Editing an antibody Fv against a bacterial DUF433 domain-containing protein

The target is a DUF433 domain-containing protein from bacteria, and the sequence used may be one domain of it.

Target sequence: MPIMATATLDWSDCPLVEVIPGKVSGAPLLKNTRLPVEAITGNYDAFREEGLSPDEAIAETLDCYPEAGLDAIKAILSYRAAHQFQAQL

Starting Fv, heavy chain (HC) and light chain (LC): VH: QVQLVQSGAEVKKPGASVKVSCKASGYTFDYFFMHWVRQAPGQGLEWMGTINPDSGYTNYAQKFQGRVSMTRDTSTSTVYMELSSLRYEDTAVYYCAREADPSGSRFGYLPLFGLAYWGQGTLVTVSS VL: QSVLTQPASVSGSPGQSITISCTGTSSYFAKRKYVSWYQQHPGKAPKLMIYEVSKRPSGVSSRFSGSKSGNTASLTISGLQAEDEADYYCFSKVGTKVLVFGGGTKLTVL

Backbone model:
């Protein structure tokens, strides 16, 4: 289970994210799913690395995990963008 | 060891339905997308659709929309493909196939569209 | 209408190199870095030879290599051997929710 990439970001203020002891090893999950937030951010980043635009990368991420929904994917990515530089403070 | 074991050959009449099973073992069933691919005699490979076994969500080739249904049973690690309103041209070998393990730059749930593990195939014959 | 076009057949002599092309028509395919190639011998399930354009699964000979430039992906087989005689298919995503196989190429080793 790929939980390492989200360990540096504090998701506690994100209303779409939950951490449940014993569920997916306590990884930050999209609420009411088994989908780690890292699956959303990691796949988006991989698509951007391939040269897809932000909108294209979002569409591909949604295509992989349609159960997340477009609004949730956008919200997770926006939260990360707003909070990327909070680590170490 | 990853294994995909499909149900046995079927003979069906036009207008009937067929349901092919694919039992998976040797890996975490709900971590990898499963594809269904068919091959008519003497013809090439044809992608039919994909199922995410974790969510049950499906993506079907447009040619099969309305006639195909893909489902899974997580308690038995089995995916199913059902094709209805069978025609003579639906005579084919039907394969289930699992995505490859991800490369180092991707997470385990990302479909890579590389079908690394294949079932043995199920011959479905549509005849009168 | 997105398709992946392959030549119907190619041939080569033992020891030579041959290349099989897989050509798409959409900008979506041109941007994608994920193409896979399959070898199929008569009566057998397909075998994954190349994934992610150019990566070989464990157990696949280094004589098989892959590349992609724009709308054309290529499978190259060097040091051609009799057992390479088979059908070869490319596979990729060519649009949102659209996955297709190429039409296939019969490789004959003379």
């Amino acid at each position: 289970m790929p939980i390492m990439a989200t360990a540096t970001l504090d998701w506690s203020d994100c209303p779409l994210v939950e951490v449940i002891p014993g569920k997916v090893s306590g990884a930050p999950l999209l609420k009411n799913t088994r989908l780690p937030v890292e699956a959303i951010t990691g796949n988006y980043d991989a698509f951007r690395e391939e040269g897809l635009s932000p909108d294209e990368a979002i569409a591909e991420t949604l295509d992989c995990y349609p159960e997340a929904g477009l609004d949730a994917i956008k919200a997770i990515l926006s939260y990360r963008a707003a909070h990327q530089f909070q680590a170490q403070l | 060891q990853v294994q995909l074991v499909q149900s046995g050959a079927e003979v069906k009449k036009p207008g009937a339905s067929v349901k092919v099973s694919c039992k998976a073992s040797g890996y975490t069933f709900d971590y990898f997308f499963m594809h269904w691919v068919r091959q008519a005699p003497g013809q090439g490979l044809e992608w039919m659709g994909t199922i995410n076994p974790d969510s049950g969500y499906t993506n079907y080739a447009q040619k099969f929309q309305g006639r195909v249904s893909m489902t899974r049973d997580t308690s038995t690690s089995t995916v199913y493909m059902e094709l209805s309103s069978l025609r003579y041209e639906d005579t084919a070998v039907y394969y289930c196939a699992r995505e490859a393990d991800p490369s180092g730059s991707r997470f385990g749930y990302l479909p890579l569209f590389g079908l690394a593990y294949w079932g043995q195939g199920t011959l479905v014959t549509v005849s009168s | 209408q997105s398709v992946l076009t392959q030549p119907a057949s190619v041939s080569g002599s033992p020891g030579q190199s041959i290349t099989i092309s897989c050509t798409g028509t959409s900008s979506y395919f041109a941007k994608r870095k994920y193409v896979s190639w399959y070898q199929q011998h008569p009566g057998k399930a397909p075998k994954l030879m190349i994934y992610e354009v150019s990566k070989r699964p464990s157990g696949v000979s280094s004589r098989f290599s892959g590349s992609k430039s724009g709308n054309t992906a290529s499978l190259t087989i060097s040091g051609l051997q009799a057992e390479d005689e088979a059908d070869y298919y490319c596979f990729s995503k060519v649009g949102t929710k659209v996955l297709v196989f190429g039409g296939g190429t019969k490789l004959t080793v003379l």

Numbering runs sequentially along each chain. All structures and binding effects described here are predicted by computation, not measured.

The starting design meets a largely helical, acidic surface. In CDR-H3, HC Phe107, Tyr109, Leu110 and Pro111 cover a patch that includes target Pro36, Glu38, Ala39, Asn43, Phe47, Cys64 and Tyr65. CDR-H2 lies against target Pro66 and Glu67, with HC Asp54 pairing with target Arg34. LC Lys31, Arg32 and Lys93 form salt bridges across target Glu50, Glu56, Glu60 and Asp63. Each round edits the parent sequence, meaning the best design so far.

Round 1. HC F107L replaces a CDR-H3 ring that rests against target Glu38. Following the edit, the complex is predicted to be about equally stable. Leu107 keeps that contact and reaches target Ala39, while LC Lys97 leaves target Asp63. An aromatic ring seems unnecessary here. The parent sequence stays.

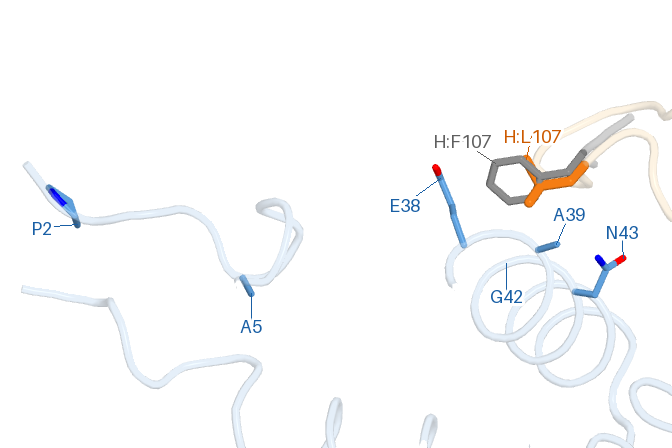
HC F107L near target Glu38, Ala39 and Asn43, with the old side chain gray, the new one orange and target residues blue. Dashes in these pictures mark polar contacts in a single prediction; the text counts only contacts that most of the models share.

Round 2. LC K33R changes a CDR-L1 lysine lying against target Glu50. Predicted binding by the variant resembles that of the parent sequence. Arg33 only grazes Glu50, and LC Arg32 trades its salt bridge to that residue for contact with target Leu52. With the charge conserved, the larger head group apparently adds nothing. The edit is dropped.

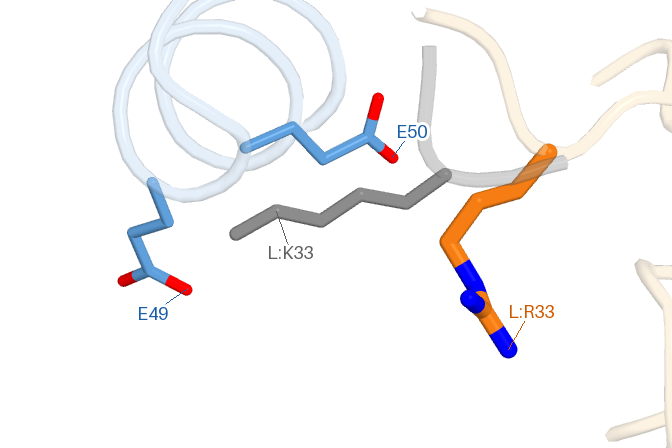
LC K33R beside target Glu49 and Glu50.

Round 3. HC F32Y/G114A and LC F29L alter residues with no lasting hold on the target. This form is predicted to perform on a par with the parent sequence. The new residues also stay off the interface, and losing the packing of HC Leu110 with target Phe47 and LC Tyr28 with target Glu60 has little apparent net cost. None is kept.

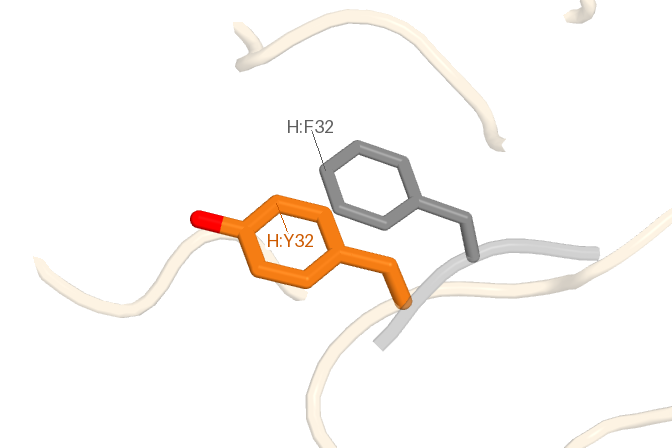
HC F32Y, with no target residue near enough to draw.

Round 4. HC S105T adds a methyl group to a CDR-H3 residue that makes no consistent target contact. The modelled complex is about as stable as before. Thr105 does not engage the target either, which probably explains the indifference. Elsewhere, LC Arg32 settles against target Leu52 and Glu60, and LC Lys97 leaves target Asp63. Ser105 stays.

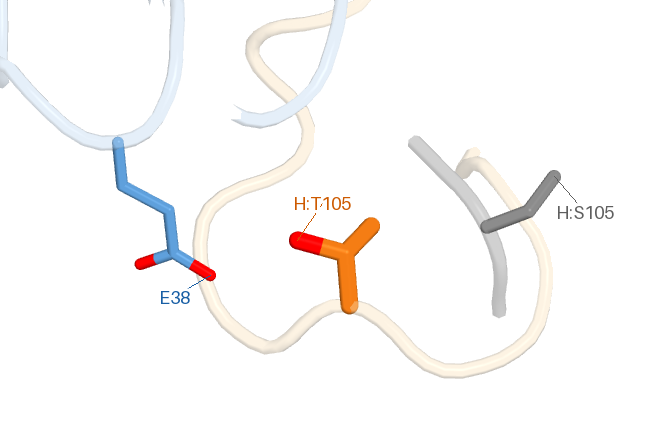
HC S105T near target Glu38, with the old binder laid onto the new pose.

Round 5. HC P111N replaces the CDR-H3 proline that sits against target Cys64. Binding is expected to resemble that of the parent sequence. Asn111 merely brushes Cys64. HC Ser55 gains a hydrogen bond to target Glu67, and LC Tyr34 replaces HC Leu110 against target Phe47. The proline ring seems dispensable, but a short amide offers no advantage and is not kept.

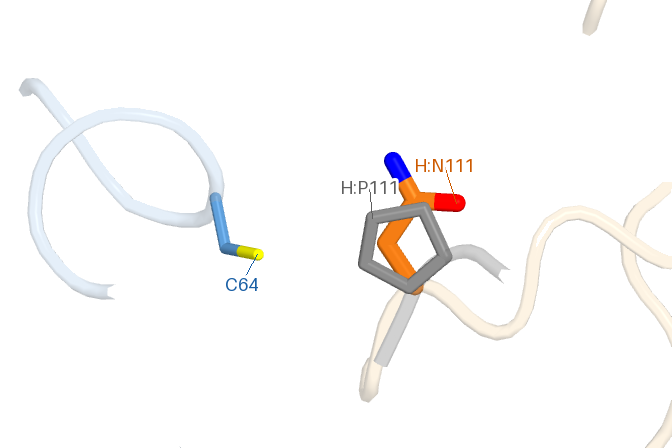
HC P111N beside target Cys64.

Round 6. HC F107I and LC K93R change the ring against target Glu38 and the lysine bridging target Glu60 and Asp63. Against the target, this form is predicted to perform worse than the parent sequence. Its placement is too uncertain for contacts to be read. Since leucine is tolerated at HC 107, isoleucine's branching near the backbone or the bulkier LC Arg93 could be responsible, but the edits cannot be separated. Both are dropped.

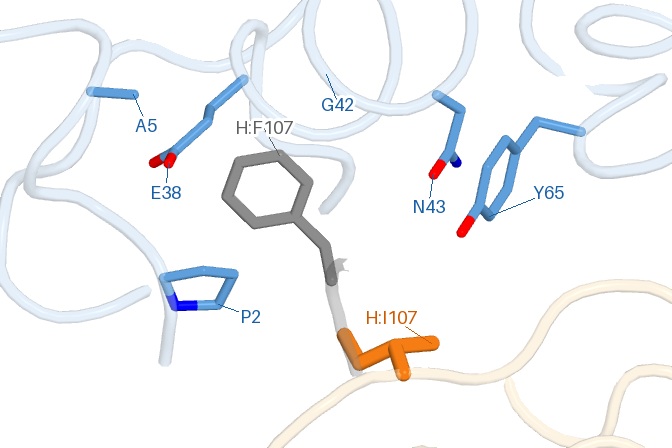
HC F107I near target Glu38, Gly42, Asn43 and Tyr65, with the variant laid onto the earlier design's pose.

Round 7. LC K97G removes a CDR-L3 side chain that leans on target Asp63. The computed stability of the complex is essentially unchanged. Gly97 hydrogen-bonds to Asp63 through its backbone, perhaps compensating for the missing side chain, and HC Leu110 shifts from target Asn43 to Cys64. Lys97 is retained.

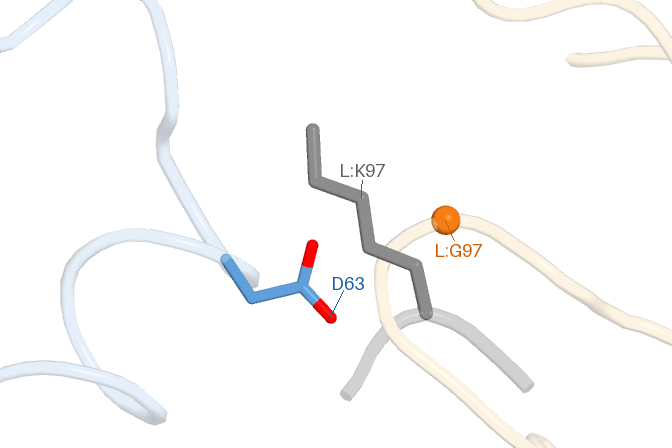
LC K97G beside target Asp63.

Round 8. HC L110Y puts an aromatic ring where leucine touches target Asn43 and Phe47. Predicted binding by the variant is similar to that of the parent sequence. Tyr110 keeps Asn43 but loses Phe47, so extra bulk does not appear to buy a closer fit. The parent sequence stays.

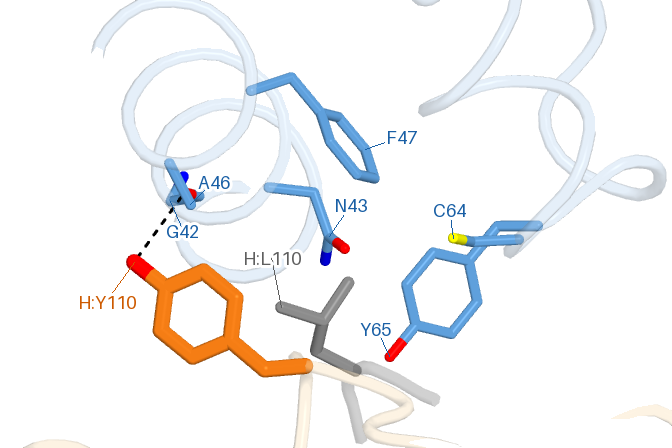
HC L110Y near target Asn43, Ala46, Phe47 and Cys64.

Round 9. HC Y109F/P111R/L112R rewrites part of CDR-H3. Tyr109 lies against target Pro36, Ala39 and Tyr65, with a backbone hydrogen bond to Tyr65. Pro111 touches target Cys64, and Leu112 has no regular partner. This form is predicted to perform far better and becomes the parent sequence. Phe109 keeps the old contacts and adds target Leu35, Arg111 keeps Cys64, and both hydrogen-bond through their backbones to target Asn43. Arg112 makes no persistent contact in this model. The added hydrogen bonds and positive charge near an acidic surface plausibly help, though this round credits no single edit.

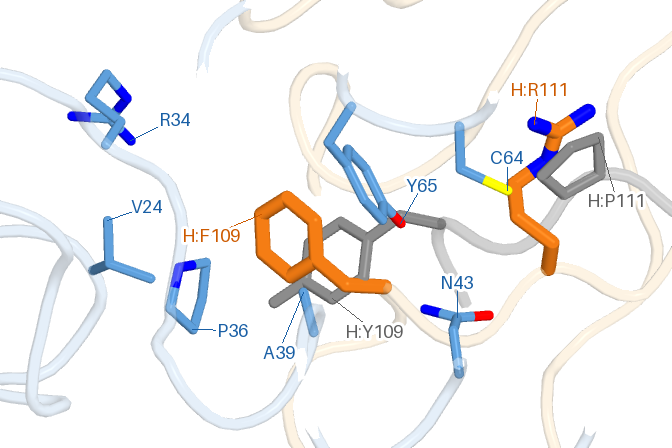
HC Y109F/P111R near target Pro36, Ala39, Asn43, Cys64 and Tyr65.

Round 10. HC N52H enlarges a CDR-H2 residue that only skims target Tyr65 and Glu67. Following the edit, the complex is predicted to be less stable. His52 presses against target Pro66 and Glu67, but HC Phe33 moves from target Tyr65 to Cys64 and Pro66. HC Asp30 loses its salt bridge to target Arg34, which HC Tyr31 now hydrogen-bonds. The ring may unsettle its neighbours more than its own contacts repay. Asn52 stays.

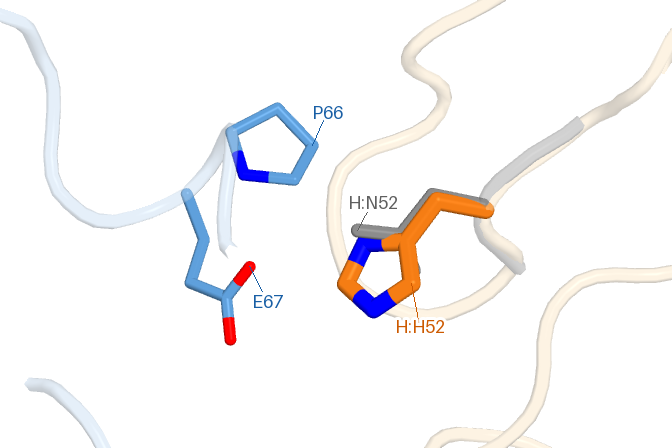
HC N52H beside target Pro66 and Glu67, with the old binder laid onto the new pose.

Round 11. HC F29L/F33H changes CDR-H1, where Phe29 is off the interface and Phe33 rests against target Tyr65. Predicted binding by the variant surpasses that of the parent sequence. Leu29 remains off the interface and His33 keeps Tyr65. HC Ser55 and Tyr57 engage target Glu67, and HC Arg106 hydrogen-bonds to target Ser25, although LC Arg32 loses its bridge to target Glu50. The smaller residues may let neighbouring loops settle closer, but their separate shares are unknown. Both are carried forward.

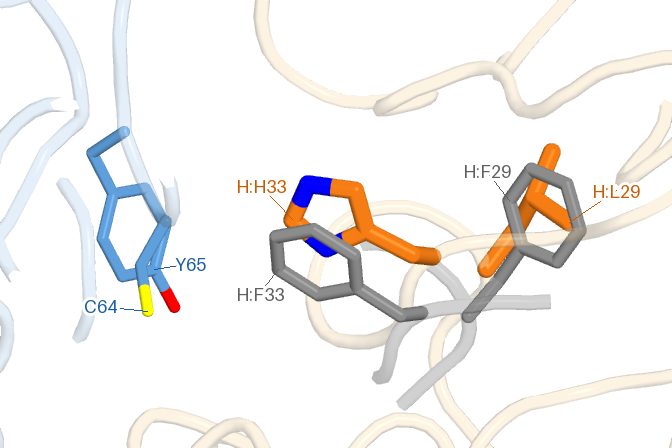
HC F29L/F33H, with target Cys64 and Tyr65 drawn.

Round 12. HC R111L replaces an arginine that lies against target Cys64 and Tyr65, hydrogen-bonds to the Cys64 backbone, and bonds through its own backbone to target Asn43. This form is predicted to perform worse than the parent sequence. Leu111 holds none of those contacts. HC Arg106 also loses target Ser25, and HC Arg112 loses a salt bridge it has been making with target Glu50, though LC Arg32 and Lys97 gain bridges. Given that asparagine only matches proline here, arginine's length and charged tip probably anchor the loop. Arg111 stays.

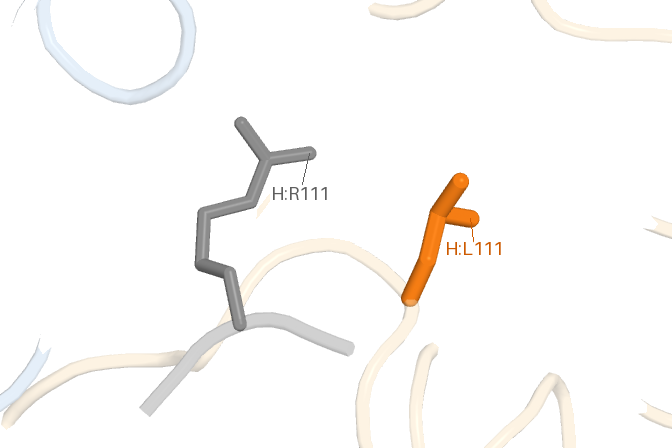
HC R111L, with the old binder laid onto the new pose and no target residue near enough to draw.

Round 13. HC L110P alters a residue that now touches only target Asn43. Following the edit, the modelled complex is more stable. Pro110 keeps that contact. HC His33 exchanges its packing with target Tyr65 for a hydrogen bond to the Cys64 backbone, while HC Asn52 and Ser55 lose their bonds to target Glu67. The contacts show no clear net gain, so proline may instead hold CDR-H3 in its bound shape, which neither leucine nor tyrosine would enforce. This variant becomes the parent sequence.

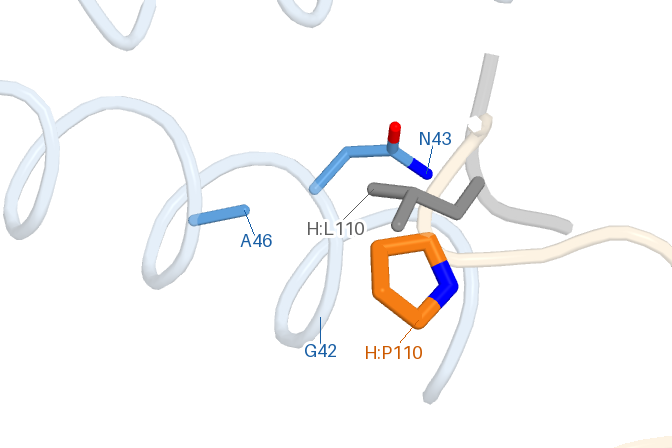
HC L110P beside target Gly42, Asn43 and Ala46.

Round 14. HC G108A adds a methyl group to a CDR-H3 glycine in glancing contact with target Tyr65. Predicted binding by the variant trails that of the parent sequence by a wide margin. Ala108 touches Tyr65 just as lightly. HC Arg106 loses target Ser25 and LC Lys97 loses its bridge to target Asp63, while HC Asn52 regains target Glu67. These changes hardly explain so large a drop; the loop may need a backbone conformation that only glycine adopts easily. Gly108 stays.

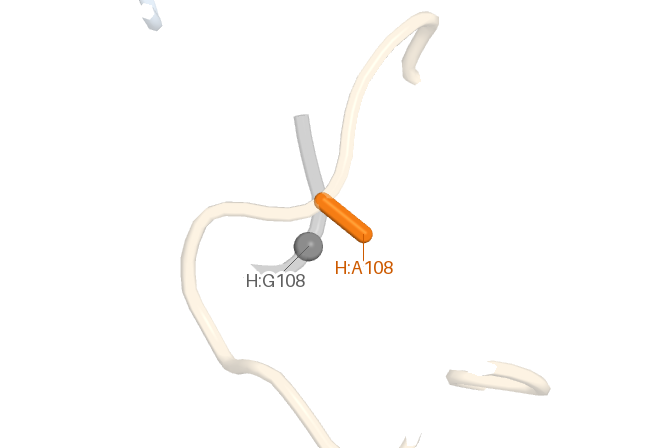
HC G108A, with no target residue near enough to draw.

Round 15. LC R32Y replaces an arginine that lies across target Glu50, Leu52 and Glu60 and forms salt bridges with the glutamates. This form is predicted to perform worse than the parent sequence. Tyr32 still meets Leu52 and Glu60 but cannot pair with their neighbourhood's negative charges, and LC Glu52 now sits close to the like-charged target Glu50. Packing alone appears not to replace the positive charge. The edit is dropped.

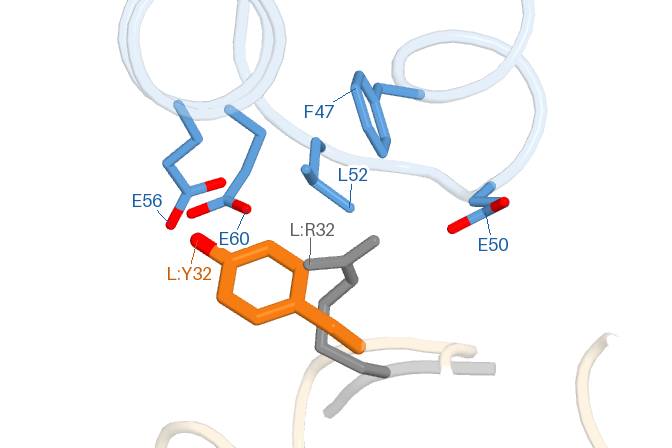
LC R32Y near target Glu50, Leu52, Glu56 and Glu60.

Round 16. HC D30E lengthens the CDR-H1 acid that pairs with target Arg34. The complex is predicted to be about equally stable. Glu30 does not sustain the salt bridge, and HC Phe107 loses contact with target Val24. The bridge may be peripheral, as HC Asp54 also pairs with Arg34. Asp30 is retained.

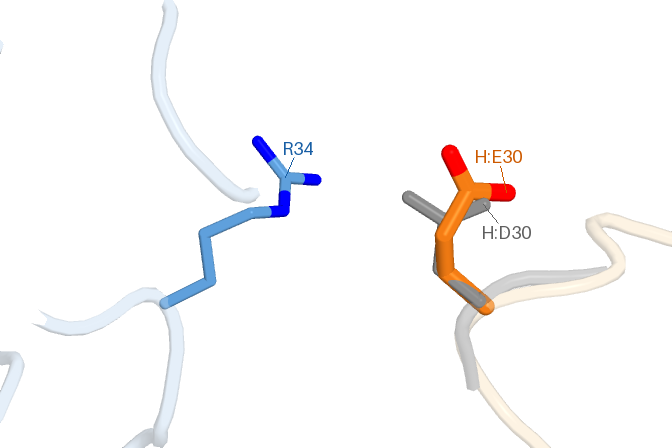
HC D30E beside target Arg34.

Round 17. HC R106H/R111Q and LC T96N change the arginine bonded to target Ser25, the arginine at target Asn43 and Cys64, and a threonine against target Asp63. Predicted binding by the variant falls far behind that of the parent sequence. The pose shifts: His106 lets go, Gln111 keeps only Cys64, and Asn96 just brushes target Glu60 and Asp63. HC Phe109 loses target Pro36 and Ala39, and HC Pro110 loses Asn43. Removing the arginines likely loosens CDR-H3, consistent with round 12, but no edit is isolated here. None is kept.

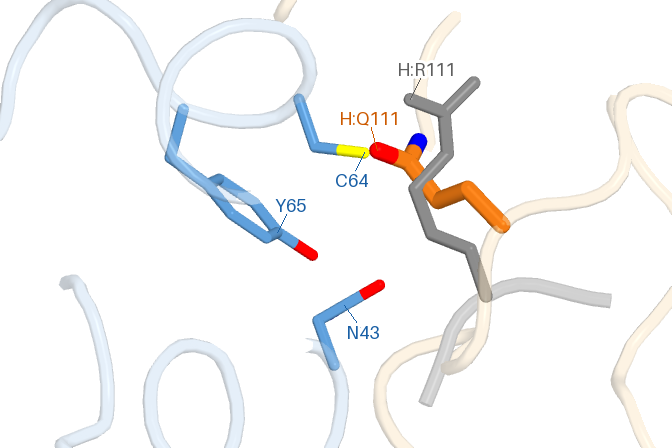
HC R111Q near target Asn43, Cys64 and Tyr65.

Round 18. HC D54Y/R106S/P110D changes the acid that pairs with target Arg34 while lying near target Glu67, the arginine bonded to target Ser25, and the proline against target Asn43. This form is predicted to perform far worse than the parent sequence. The binder shifts position. Tyr54 touches Arg34 and Glu67 and hydrogen-bonds to the Arg34 backbone, but the bridges to Arg34 from HC 54 and Asp30 are gone. Ser106 is detached, and Asp110 only grazes Asn43 and Cys64. Lost charge pairing, a looser loop and a new acid facing an acidic target could all contribute. The edits are dropped.

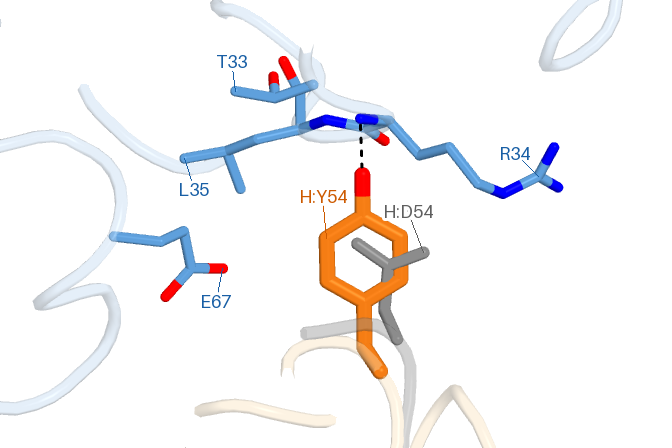
HC D54Y near target Arg34, Leu35 and Glu67.

The best design overall comes from round 13 and carries HC F29L/F33H/Y109F/L110P/P111R/L112R with the LC unchanged. It is predicted to bind far better than the starting design, and its interface is modelled with confidence.

Final sequence: VH: QVQLVQSGAEVKKPGASVKVSCKASGYTLDYFHMHWVRQAPGQGLEWMGTINPDSGYTNYAQKFQGRVSMTRDTSTSTVYMELSSLRYEDTAVYYCAREADPSGSRFGFPRRFGLAYWGQGTLVTVSS VL: QSVLTQPASVSGSPGQSITISCTGTSSYFAKRKYVSWYQQHPGKAPKLMIYEVSKRPSGVSSRFSGSKSGNTASLTISGLQAEDEADYYCFSKVGTKVLVFGGGTKLTVL

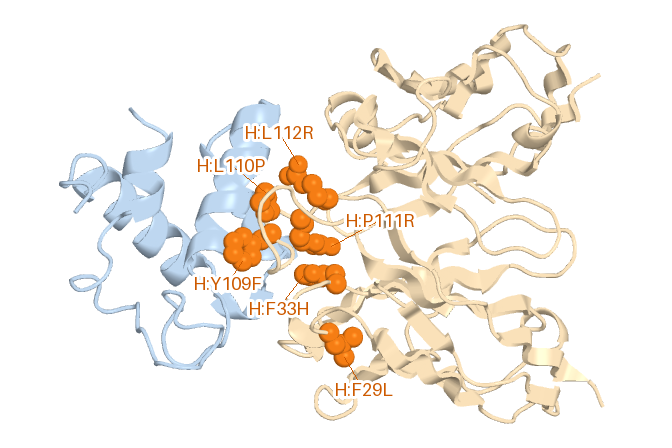
The whole final complex, with the target pale blue, the binder pale orange and side chains that differ from the start as orange spheres.

Against this target, the predictions favor a well-shaped, positively charged CDR-H3. The clearest preferences are glycine at HC 108, proline at HC 110 against target Asn43, and arginine at HC 111 reaching target Asn43 and Cys64. HC Phe109 supplies a ring over target Pro36, Glu38 and Ala39, HC Phe113 meets target Phe47, and HC Arg106 and His33 hydrogen-bond to target Ser25 and the Cys64 backbone, although none of these is tested alone.

On the LC, the predictions favor basic side chains facing target Glu50, Glu56, Glu60 and Asp63. Arg32 has the most direct support, with Lys31 and Lys93 supplying further salt bridges. Target Arg34 is the local exception, met by the acidic HC Asp30 and Asp54. HC 30, 105 and 107 and LC 33 and 97 each tolerate the substitution tried alone there, without predicted gain.

The changes to avoid are even a small side chain at HC 108, a bulkier ring at HC 52, and uncharged replacements for HC Arg111 or LC Arg32. Combinations that remove HC Arg106 along with HC Pro110 or Arg111 are also strongly disfavored in the predictions.